# Mutations in a minibinder against a Streptomyces peptidase inhibitor

The target was a Streptomyces protein of peptidase inhibitor family I36.

Target sequence: MRKLATGIAATALVAGFAVGTSGGASAAPATPAAPQYQSCVSGYYCVWTFDSYTGTRYKFQYSNPDWSQTSQAGAYHNDQSSWNSGTSGMGVYLIGDGGRILGCLPDGHGWWHHNPANRGEGNQWTWAC

Starting binder sequence: QLSEEERNAIYDRLFDEALAAEDYYGVLRVLRAAPRARSRELSRRLIEDSRRRGYAHPLNSAQ

Modelled complex:
């Protein structure tokens, strides 16, 4: 078959890839990025403005019943993912409208997608969850 | 001096009163003030109440 001149059977089933086009212009595969939640500082609860720990990161070392009263007010109603990097075995409440608990996040865990999104108003460390 | 049992009863009453009044900021204040073991127990009750009301986030996205 004439196709043997263009390369290797290994490229045929990756066929969407043009065999002869892998010359110097082809992009190298990207190095996998470290998970974004690894940027959450040890001892903190971190909140991001987009899903999957992306966008602007805010971080809270202590309980804050109202984020809008802190220097990190950008987190207020602007939370789409979060991570608990706490070091004392405590969970964290995500606090929403009227002081209602939206969720309880154990240490070393995260929510890649808040549902509902953008309803967070504060956080409180807890011995539960 | 109040005994541990008497102190716990006070926290339970304050928790119950705040929760019944839907004063969730009051509930959260009680949980911050209560001793660790009592706060853990009351916090479990609050989580269950919140789940029944449909407030809790699903824990479906841990990494």
């Amino acid at each position: 078959m004439r196709k043997l001149a263009t390369g290797i059977a290994a490229t045929a089933l990756v066929a969407g890839f043009a065999v002869g086009t892998s010359g110097g212009a082809s992009a190298a595969p990207a190095t996998p990025a470290a998970p974004q939640y690894q940027s959450c500082v040890s001892g903190y609860y971190c909140v991001w403005t987009f899903d999957s720990y992306t966008g602007t990161r805010y971080k809270f070392q202590y309980s804050n019943p109202d984020w809008s009263q802190t220097s990190q007010a950008g987190a207020y109603h602007n939370d789409q993912s979060s991570w608990n990097s706490g070091t004392s075995g405590m969970g964290v409440y995500l606090i929403g409208d009227g002081g209602r608990i939206l969720g309880c996040l154990p240490d070393g865990h995260g929510w890649w997608h808040h549902n509902p999104a953008n309803r967070g108003e504060g956080n409180q460390w807890t011995w539960a969850c | 001096q109040l005994s541990e049992e008497e102190r716990n009863a006070i926290y339970d009453r304050l928790f119950d009163e705040a929760l019944a009044a839907e004063d969730y900021y009051g509930v959260l204040r009680v949980l911050r003030a209560a001793p660790r073991a009592r706060s853990r127990e009351l916090s479990r009750r609050l989580i269950e109440d919140s789940r029944r009301r449909g407030y809790a986030h699903p824990l479906n996205s841990a990494q």

All structures and binding effects described here were computed, and none is an experimental finding.

(1) Predicted affinity for the Glu22Ala, Tyr24Arg, Leu28Ile mutant fell far below that of the starting design, which remained the running best. Binder Glu22 had only grazed target Arg100, but in helix 2, Tyr24 had rested on target Gly99 and Arg100, and Leu28 on target Tyr93, Ile95, Gly99 and Gln124. The mutant had no reliable pose. Charge repulsion at position 24 or altered branching at 28 may have contributed.

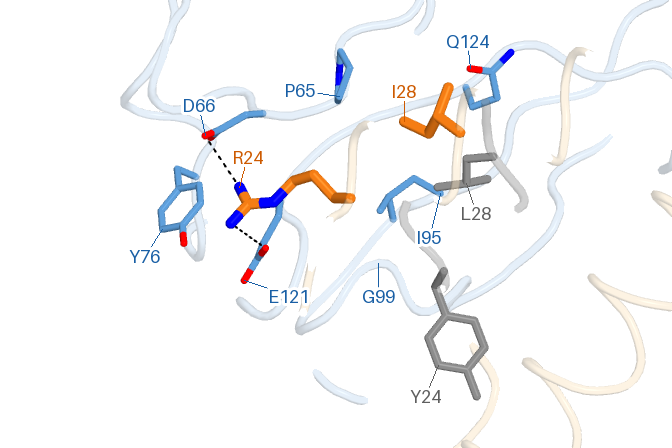
Leu28Ile and Tyr24Arg near target Ile95, Gly99 and Gln124, with old side chains gray, new ones orange and target residues blue. Each close-up shows one of several predicted models, with close polar atoms joined by dashes; a bond that most other predictions lack is treated as absent in the text.

(2) With the running best as the baseline, Leu28Val, Ser43Glu and Ile47Leu greatly lowered predicted affinity. In binder helix 3, Ser43 had hydrogen-bonded to target Tyr93 and Thr126, and Ile47 had lain against target Tyr93 and Cys104. Like Leu28, both had touched the same target tyrosine, so the mutations may have disturbed a shared patch. No dependable complex emerged.

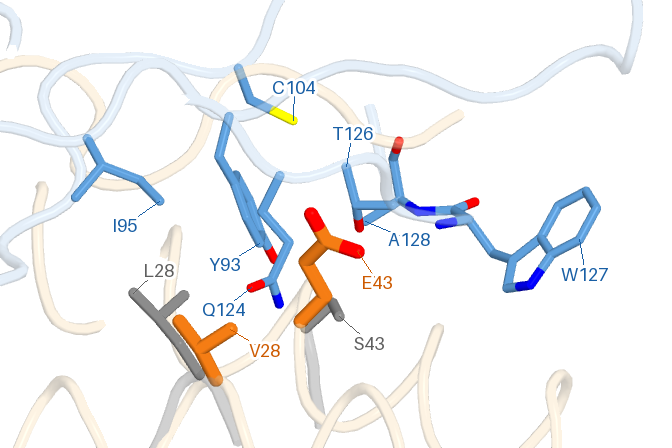
Leu28Val and Ser43Glu, overlaid on the earlier pose, near target Tyr93, Gln124 and Thr126.

(3) In the case of Arg36Met with Arg40Met, predicted binding suffered badly, and the binder's placement became uncertain. Both helix 3 arginines had leaned on target Trp127. Methionine is long and flexible but lacks the positive charge that can attract an aromatic ring; that loss may have mattered at either position.

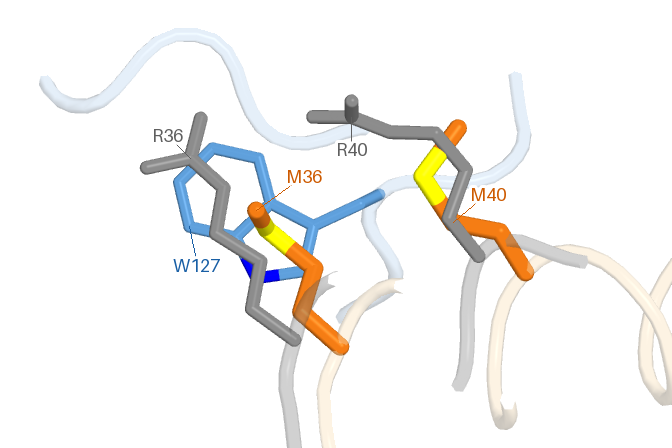
Arg36Met and Arg40Met beside target Trp127.

(4) In short, Tyr25Phe, Arg32Tyr and Asn60Ser were predicted to be much worse, with no well-defined pose. Binder Tyr25 had covered target Gly98 and Gly99 and hydrogen-bonded to the Gly99 backbone, while binder Arg32 had hydrogen-bonded to target Gln124. Binder Asn60 had lacked a stable contact. Removing the tyrosine hydroxyl or the arginine's donor group could have explained the decline.

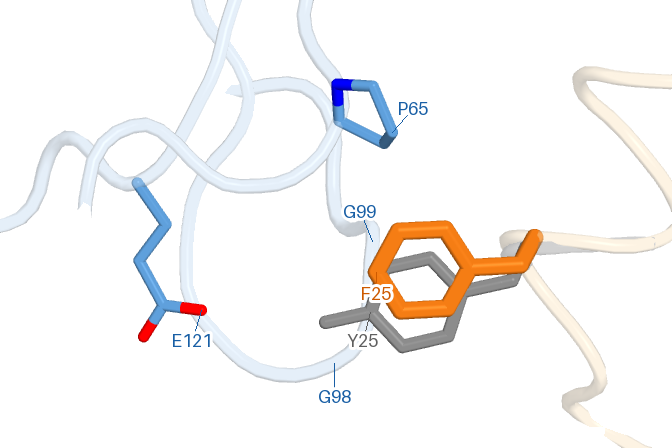
Tyr25Phe near target Gly98 and Gly99.

(5) In modelled binding, the Leu31Phe, Ile47Val mutant was severely impaired. Binder Leu31, in helix 2, had only brushed target Tyr93 and Gln124, whereas binder Ile47 had sat against target Tyr93 and Cys104. Added bulk at 31 or a shorter side chain at 47 may have spoiled the fit, but no trustworthy structure was available to distinguish them.

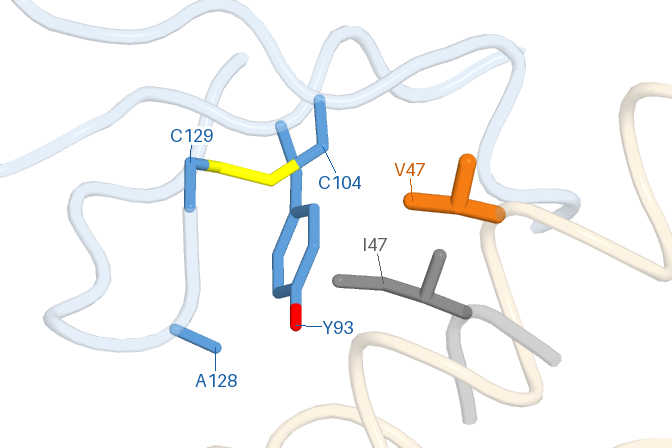
Ile47Val near target Tyr93, Cys104 and Cys129.

(6) For predicted binding to the target, Tyr24Leu was very harmful, leaving the binding mode unresolved. Binder Tyr24 had lain over target Gly99 and Arg100. Glycine exposes the backbone to a flat ring, and arginine can stack with one, so this single mutation suggested that hydrophobicity alone was insufficient here.

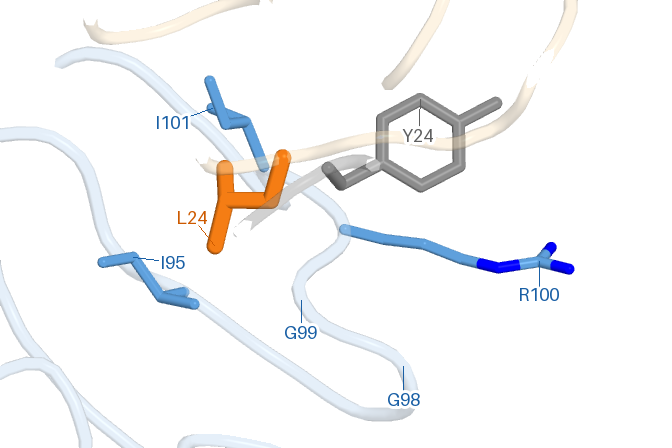
Tyr24Leu near target Gly99 and Arg100.

(7) Predicted affinity for the Arg36Pro mutant rose sharply, and it became the running best. Binder Pro36 contacted target Trp127, as the arginine had. Elsewhere, binder Leu31 settled against target Tyr93, while binder His57 lost its contact with target Trp111 and binder Ala62 its backbone hydrogen bond to target Gly110. Proline may have stiffened the start of helix 3 while offering its ring to the tryptophan; a positive charge at 36 was evidently dispensable.

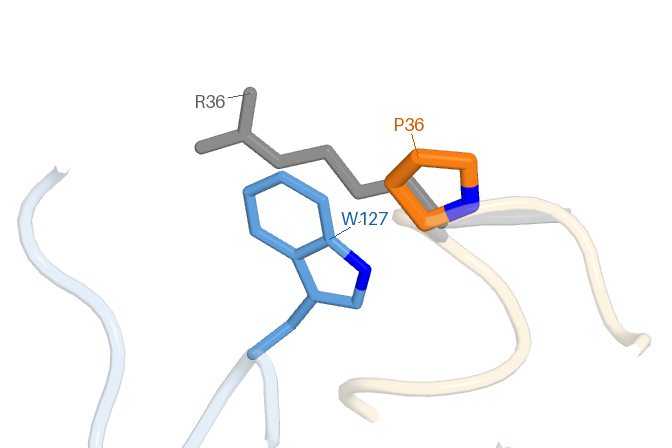
Arg36Pro beside target Trp127.

(8) Relative to the running best, Ala56Ile, Ser61Asn and Ala62Gln greatly raised predicted affinity, and all were carried forward. In the binder's C-terminal loop, Ile56 lay against target Ile101, Leu102 and Gly103, which alanine had scarcely reached. Positions 61 and 62 remained peripheral, near target Trp111. Binder Asn60 gained a hydrogen bond to the target Asn115 backbone, while binder His57 lost its backbone bond to target Leu102 and binder Leu59 left target Pro106. Fuller hydrophobic coverage at 56 was a plausible cause, although no mutant isolated it.

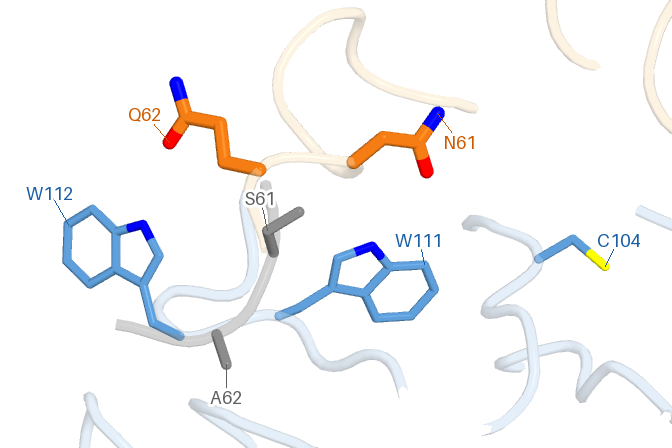
Ser61Asn and Ala62Gln near target Cys104, Trp111 and Trp112, with the old binder overlaid on the new pose.

(9) As for Leu46Phe, predicted binding was essentially unaffected, and leucine was retained. Both side chains, projecting from binder helix 3, touched target Tyr93 and Ile101. The site appeared to accept either an aliphatic or an aromatic group, with no reward for the extra size.

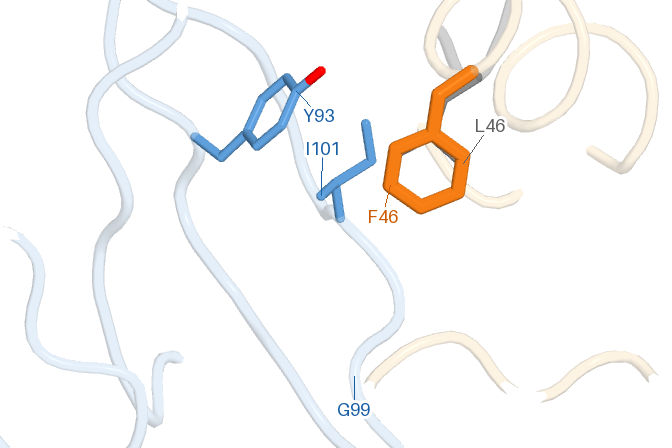
Leu46Phe near target Tyr93 and Ile101.

(10) Put briefly, Tyr25Ala with Ser50Trp was computed to be far worse and gave no credible pose. Alanine removed the binder ring that had covered target Gly98 and Gly99, along with its hydrogen-bonding hydroxyl. Ser50, in binder helix 3, had fitted against target Ile101, where tryptophan may have been too large. Either change could have sufficed.

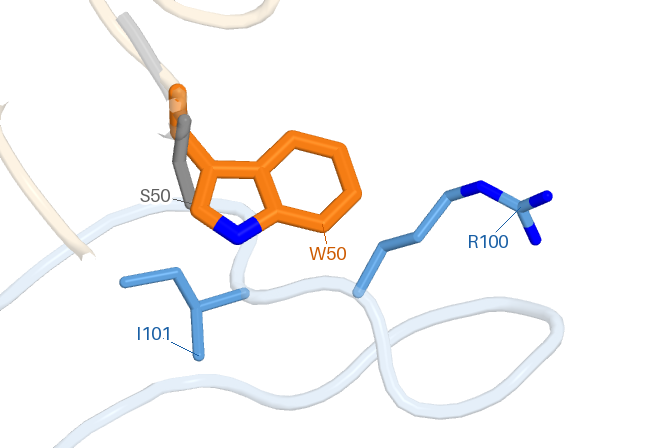
Ser50Trp, overlaid on the earlier pose, near target Arg100 and Ile101.

(11) In terms of predicted binding, the Tyr24Lys, Pro36Ala, Gln63Tyr mutant was heavily impaired and could not be placed reliably. It gave up the binder rings facing target Gly99 and Arg100 (Tyr24) and target Trp127 (Pro36). The binder's terminal Gln63 had only skimmed target His109 and Gly110. The result was consistent with a need for an aromatic residue at 24, but did not isolate it.

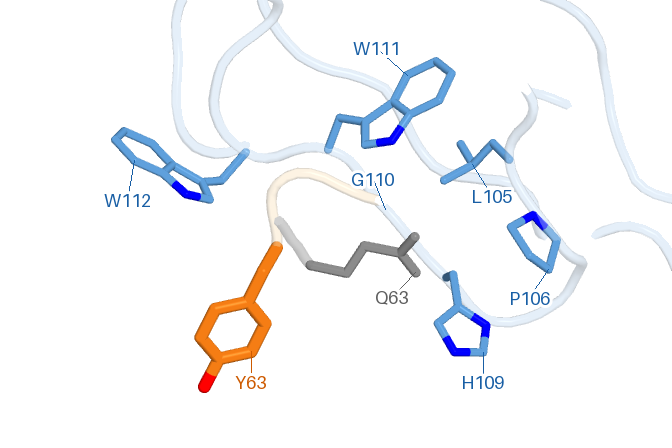
Gln63Tyr near target His109, Gly110 and Trp111.

(12) For modelled binding, Leu28Tyr with Gln62Phe was strongly detrimental, and no convincing complex formed. Binder Gln62 had made only glancing contact with target Gly110 and Trp111. Binder Leu28 had nestled among target Tyr93, Ile95, Gly99 and Gln124, so crowding by the larger tyrosine was the likelier, though unproven, explanation.

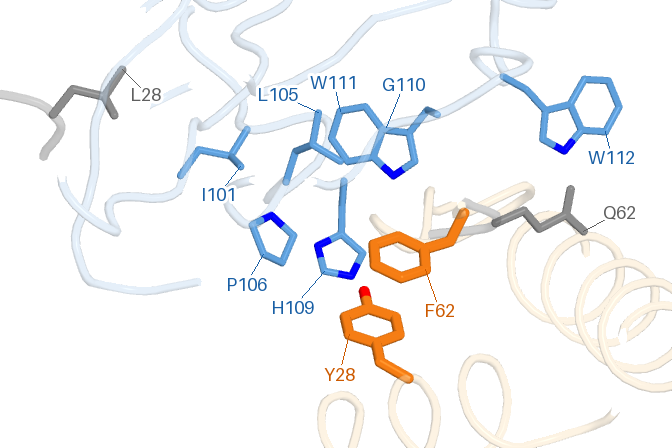
Leu28Tyr and Gln62Phe, with target Ile101, Gly110 and Trp111.

(13) Predicted affinity for the Ser43Leu mutant dropped steeply, and its pose was indeterminate. In the running best, binder Ser43 hydrogen-bonded to target Tyr93, Thr126 and the Ala128 backbone. Leucine is bulkier and has no hydroxyl. Together with the earlier glutamate mutant, this suggested a tight site suited to a small polar side chain.

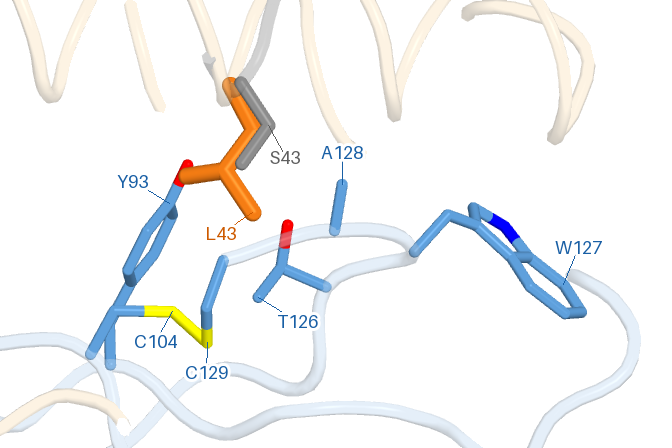
Ser43Leu, overlaid on the earlier pose, near target Tyr93, Thr126 and Ala128.

(14) Against the running best, Leu28Lys greatly lowered predicted affinity and left the docking uncertain. Binder Leu28 had occupied the largely nonpolar patch around target Tyr93, Ile95 and Gly99, with its backbone hydrogen-bonded to target Gln124. Lysine probably fitted less well and brought a charge that was costly to bury.

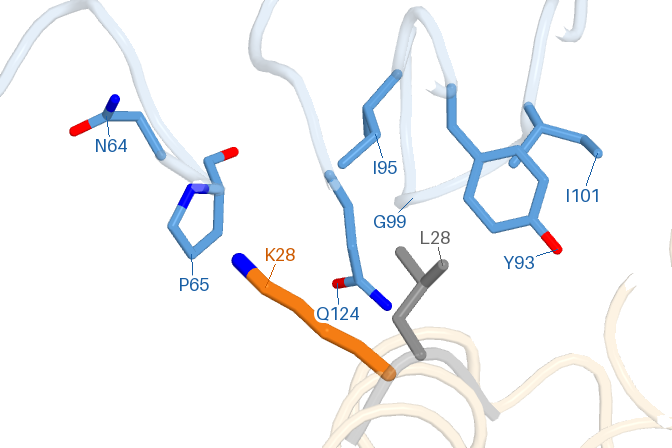
Leu28Lys, overlaid on the earlier pose, near target Tyr93, Ile95 and Gln124.

(15) With Asn60Arg, predicted binding was about the same, and the mutation was not adopted. Binder Asn60 had touched target Asn115 and hydrogen-bonded to its backbone; arginine found no lasting partner, while binder Leu59 gained contact with target Trp111. The loop may have compensated, or the hydrogen bond may have contributed little.

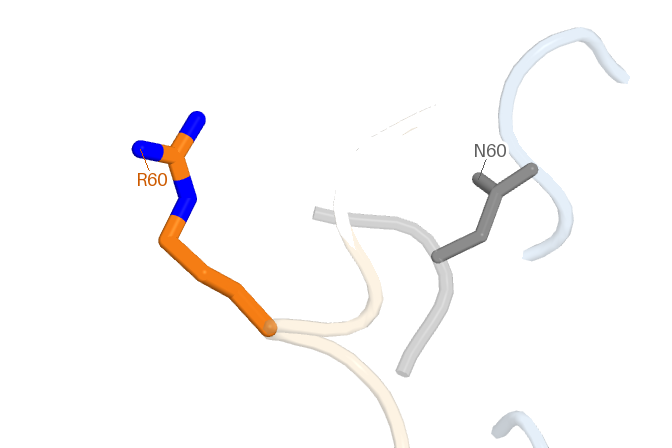
Asn60Arg, with the old binder overlaid on the new pose and no target residue close enough to draw.

(16) Taken together, Pro36Ala, Ser50Leu and Gln62Arg were predicted to be far worse, with no reliable arrangement on the target. Binder Pro36 had met target Trp127, Ser50 had abutted target Ile101, and Gln62 had been marginal, near target Gly110 and Trp111. Alanine at 36 and enlargement at 50 had each appeared in an earlier unfavorable mutant, but neither was tested alone.

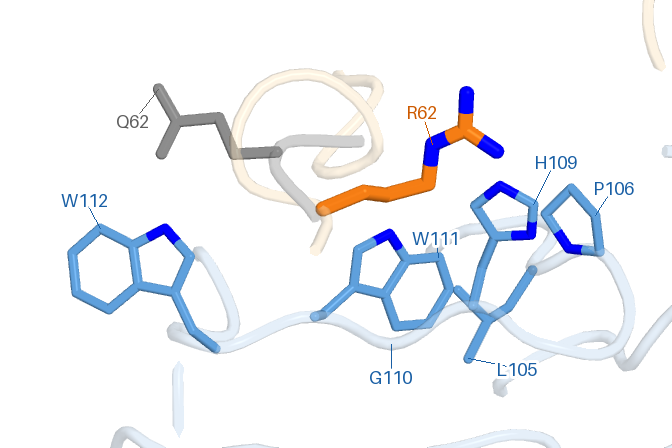
Gln62Arg near target His109, Gly110 and Trp111.

(17) In computed binding, the Leu28Glu mutant was greatly impaired and lacked a settled pose. It put a carboxylate where binder Leu28 had met target Tyr93, Ile95, Gly99 and Gln124. Since both charges fared poorly alone, and isoleucine, valine and tyrosine did so in combinations, the site probably favored leucine's shape as well as its hydrophobicity.

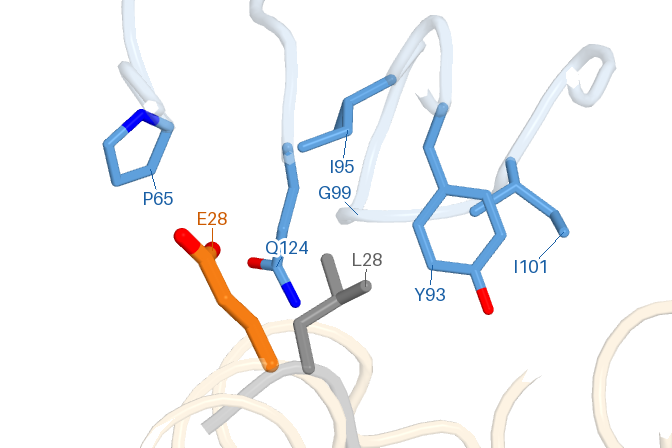
Leu28Glu, overlaid on the earlier pose, near target Tyr93, Ile95 and Gln124.

(18) For predicted binding to the target, Tyr55Glu was harmful and was not kept. Like the tyrosine, Glu55 in the binder loop touched target Arg100, and it added a salt bridge. Binder Leu59 gained contacts with target Trp111 and Asn115, and binder Asn61 with target His113. However, binder Leu31 and Arg40 lost contact with target Tyr93 and Ala128, respectively, and binder Ser43 lost its hydrogen bond to target Tyr93. The new interactions apparently did not offset the loss of the ring and the loosened helices.

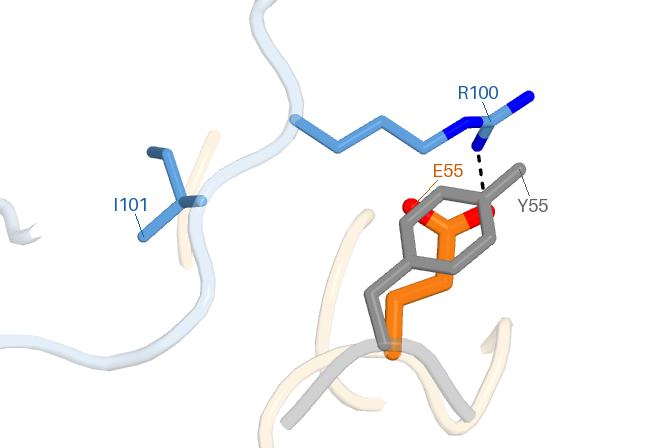
Tyr55Glu near target Arg100 and Ile101.

(19) Predicted affinity for the Ser39Asn, Glu48Arg mutant went up, and it became the running best. In binder helix 3, Ser39 had hardly reached target Trp127, whereas Asn39 lay against it and hydrogen-bonded to its backbone and to target Thr126. Neither residue at 48 held a stable target contact. The longer amide at 39 was the likelier source of the gain, although an indirect effect of Arg48 was not excluded.

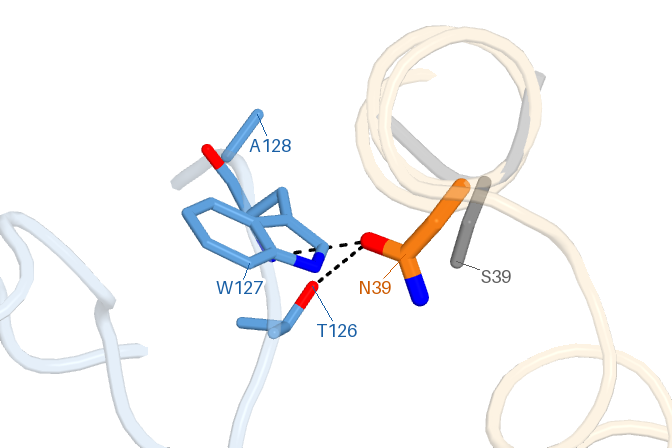
Ser39Asn near target Thr126, Trp127 and Ala128.

That mutant was the best design overall and was predicted to bind far better than the start, with a confidently modelled interface. It carried Arg36Pro, Ser39Asn, Glu48Arg, Ala56Ile, Ser61Asn and Ala62Gln.

Final binder sequence: QLSEEERNAIYDRLFDEALAAEDYYGVLRVLRAAPPARNRELSRRLIRDSRRRGYIHPLNNQQ

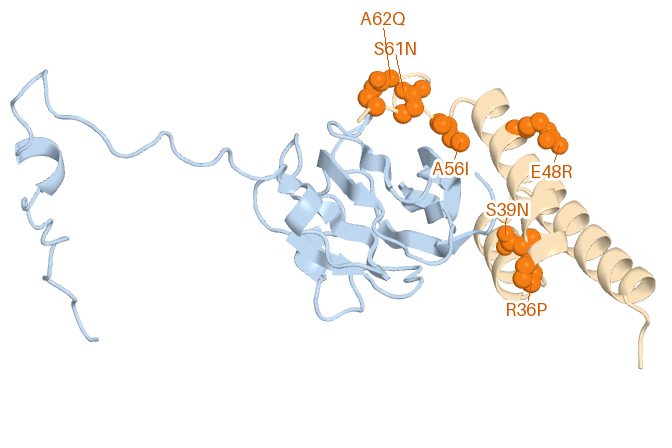
The final complex, with the target pale blue, the binder pale orange and side chains that differ from the start shown as orange spheres.

The predictions favored a binder whose helices 2 and 3 fitted closely around target Tyr93. Single mutations gave the clearest support to binder Tyr24 over target Gly99 and Arg100, Leu28 against target Tyr93 and Ile95, a small hydroxyl at 43 between target Tyr93 and Thr126, Pro36 against target Trp127, and Tyr55 beside target Arg100. Combined mutations gave more tentative support to a hydrogen-bonding amide at 39, a branched hydrophobic residue at 56 over target Ile101 to Gly103, and retention of binder Tyr25, Arg32, Arg40, Ile47 and the small Ser50. Binder positions 46 and 60 tolerated the substitutions tried. The predictions argued against a charge at 28, bulk at 43, loss of the aromatic ring at 24, and exchanging the ring at 55 for a salt bridge.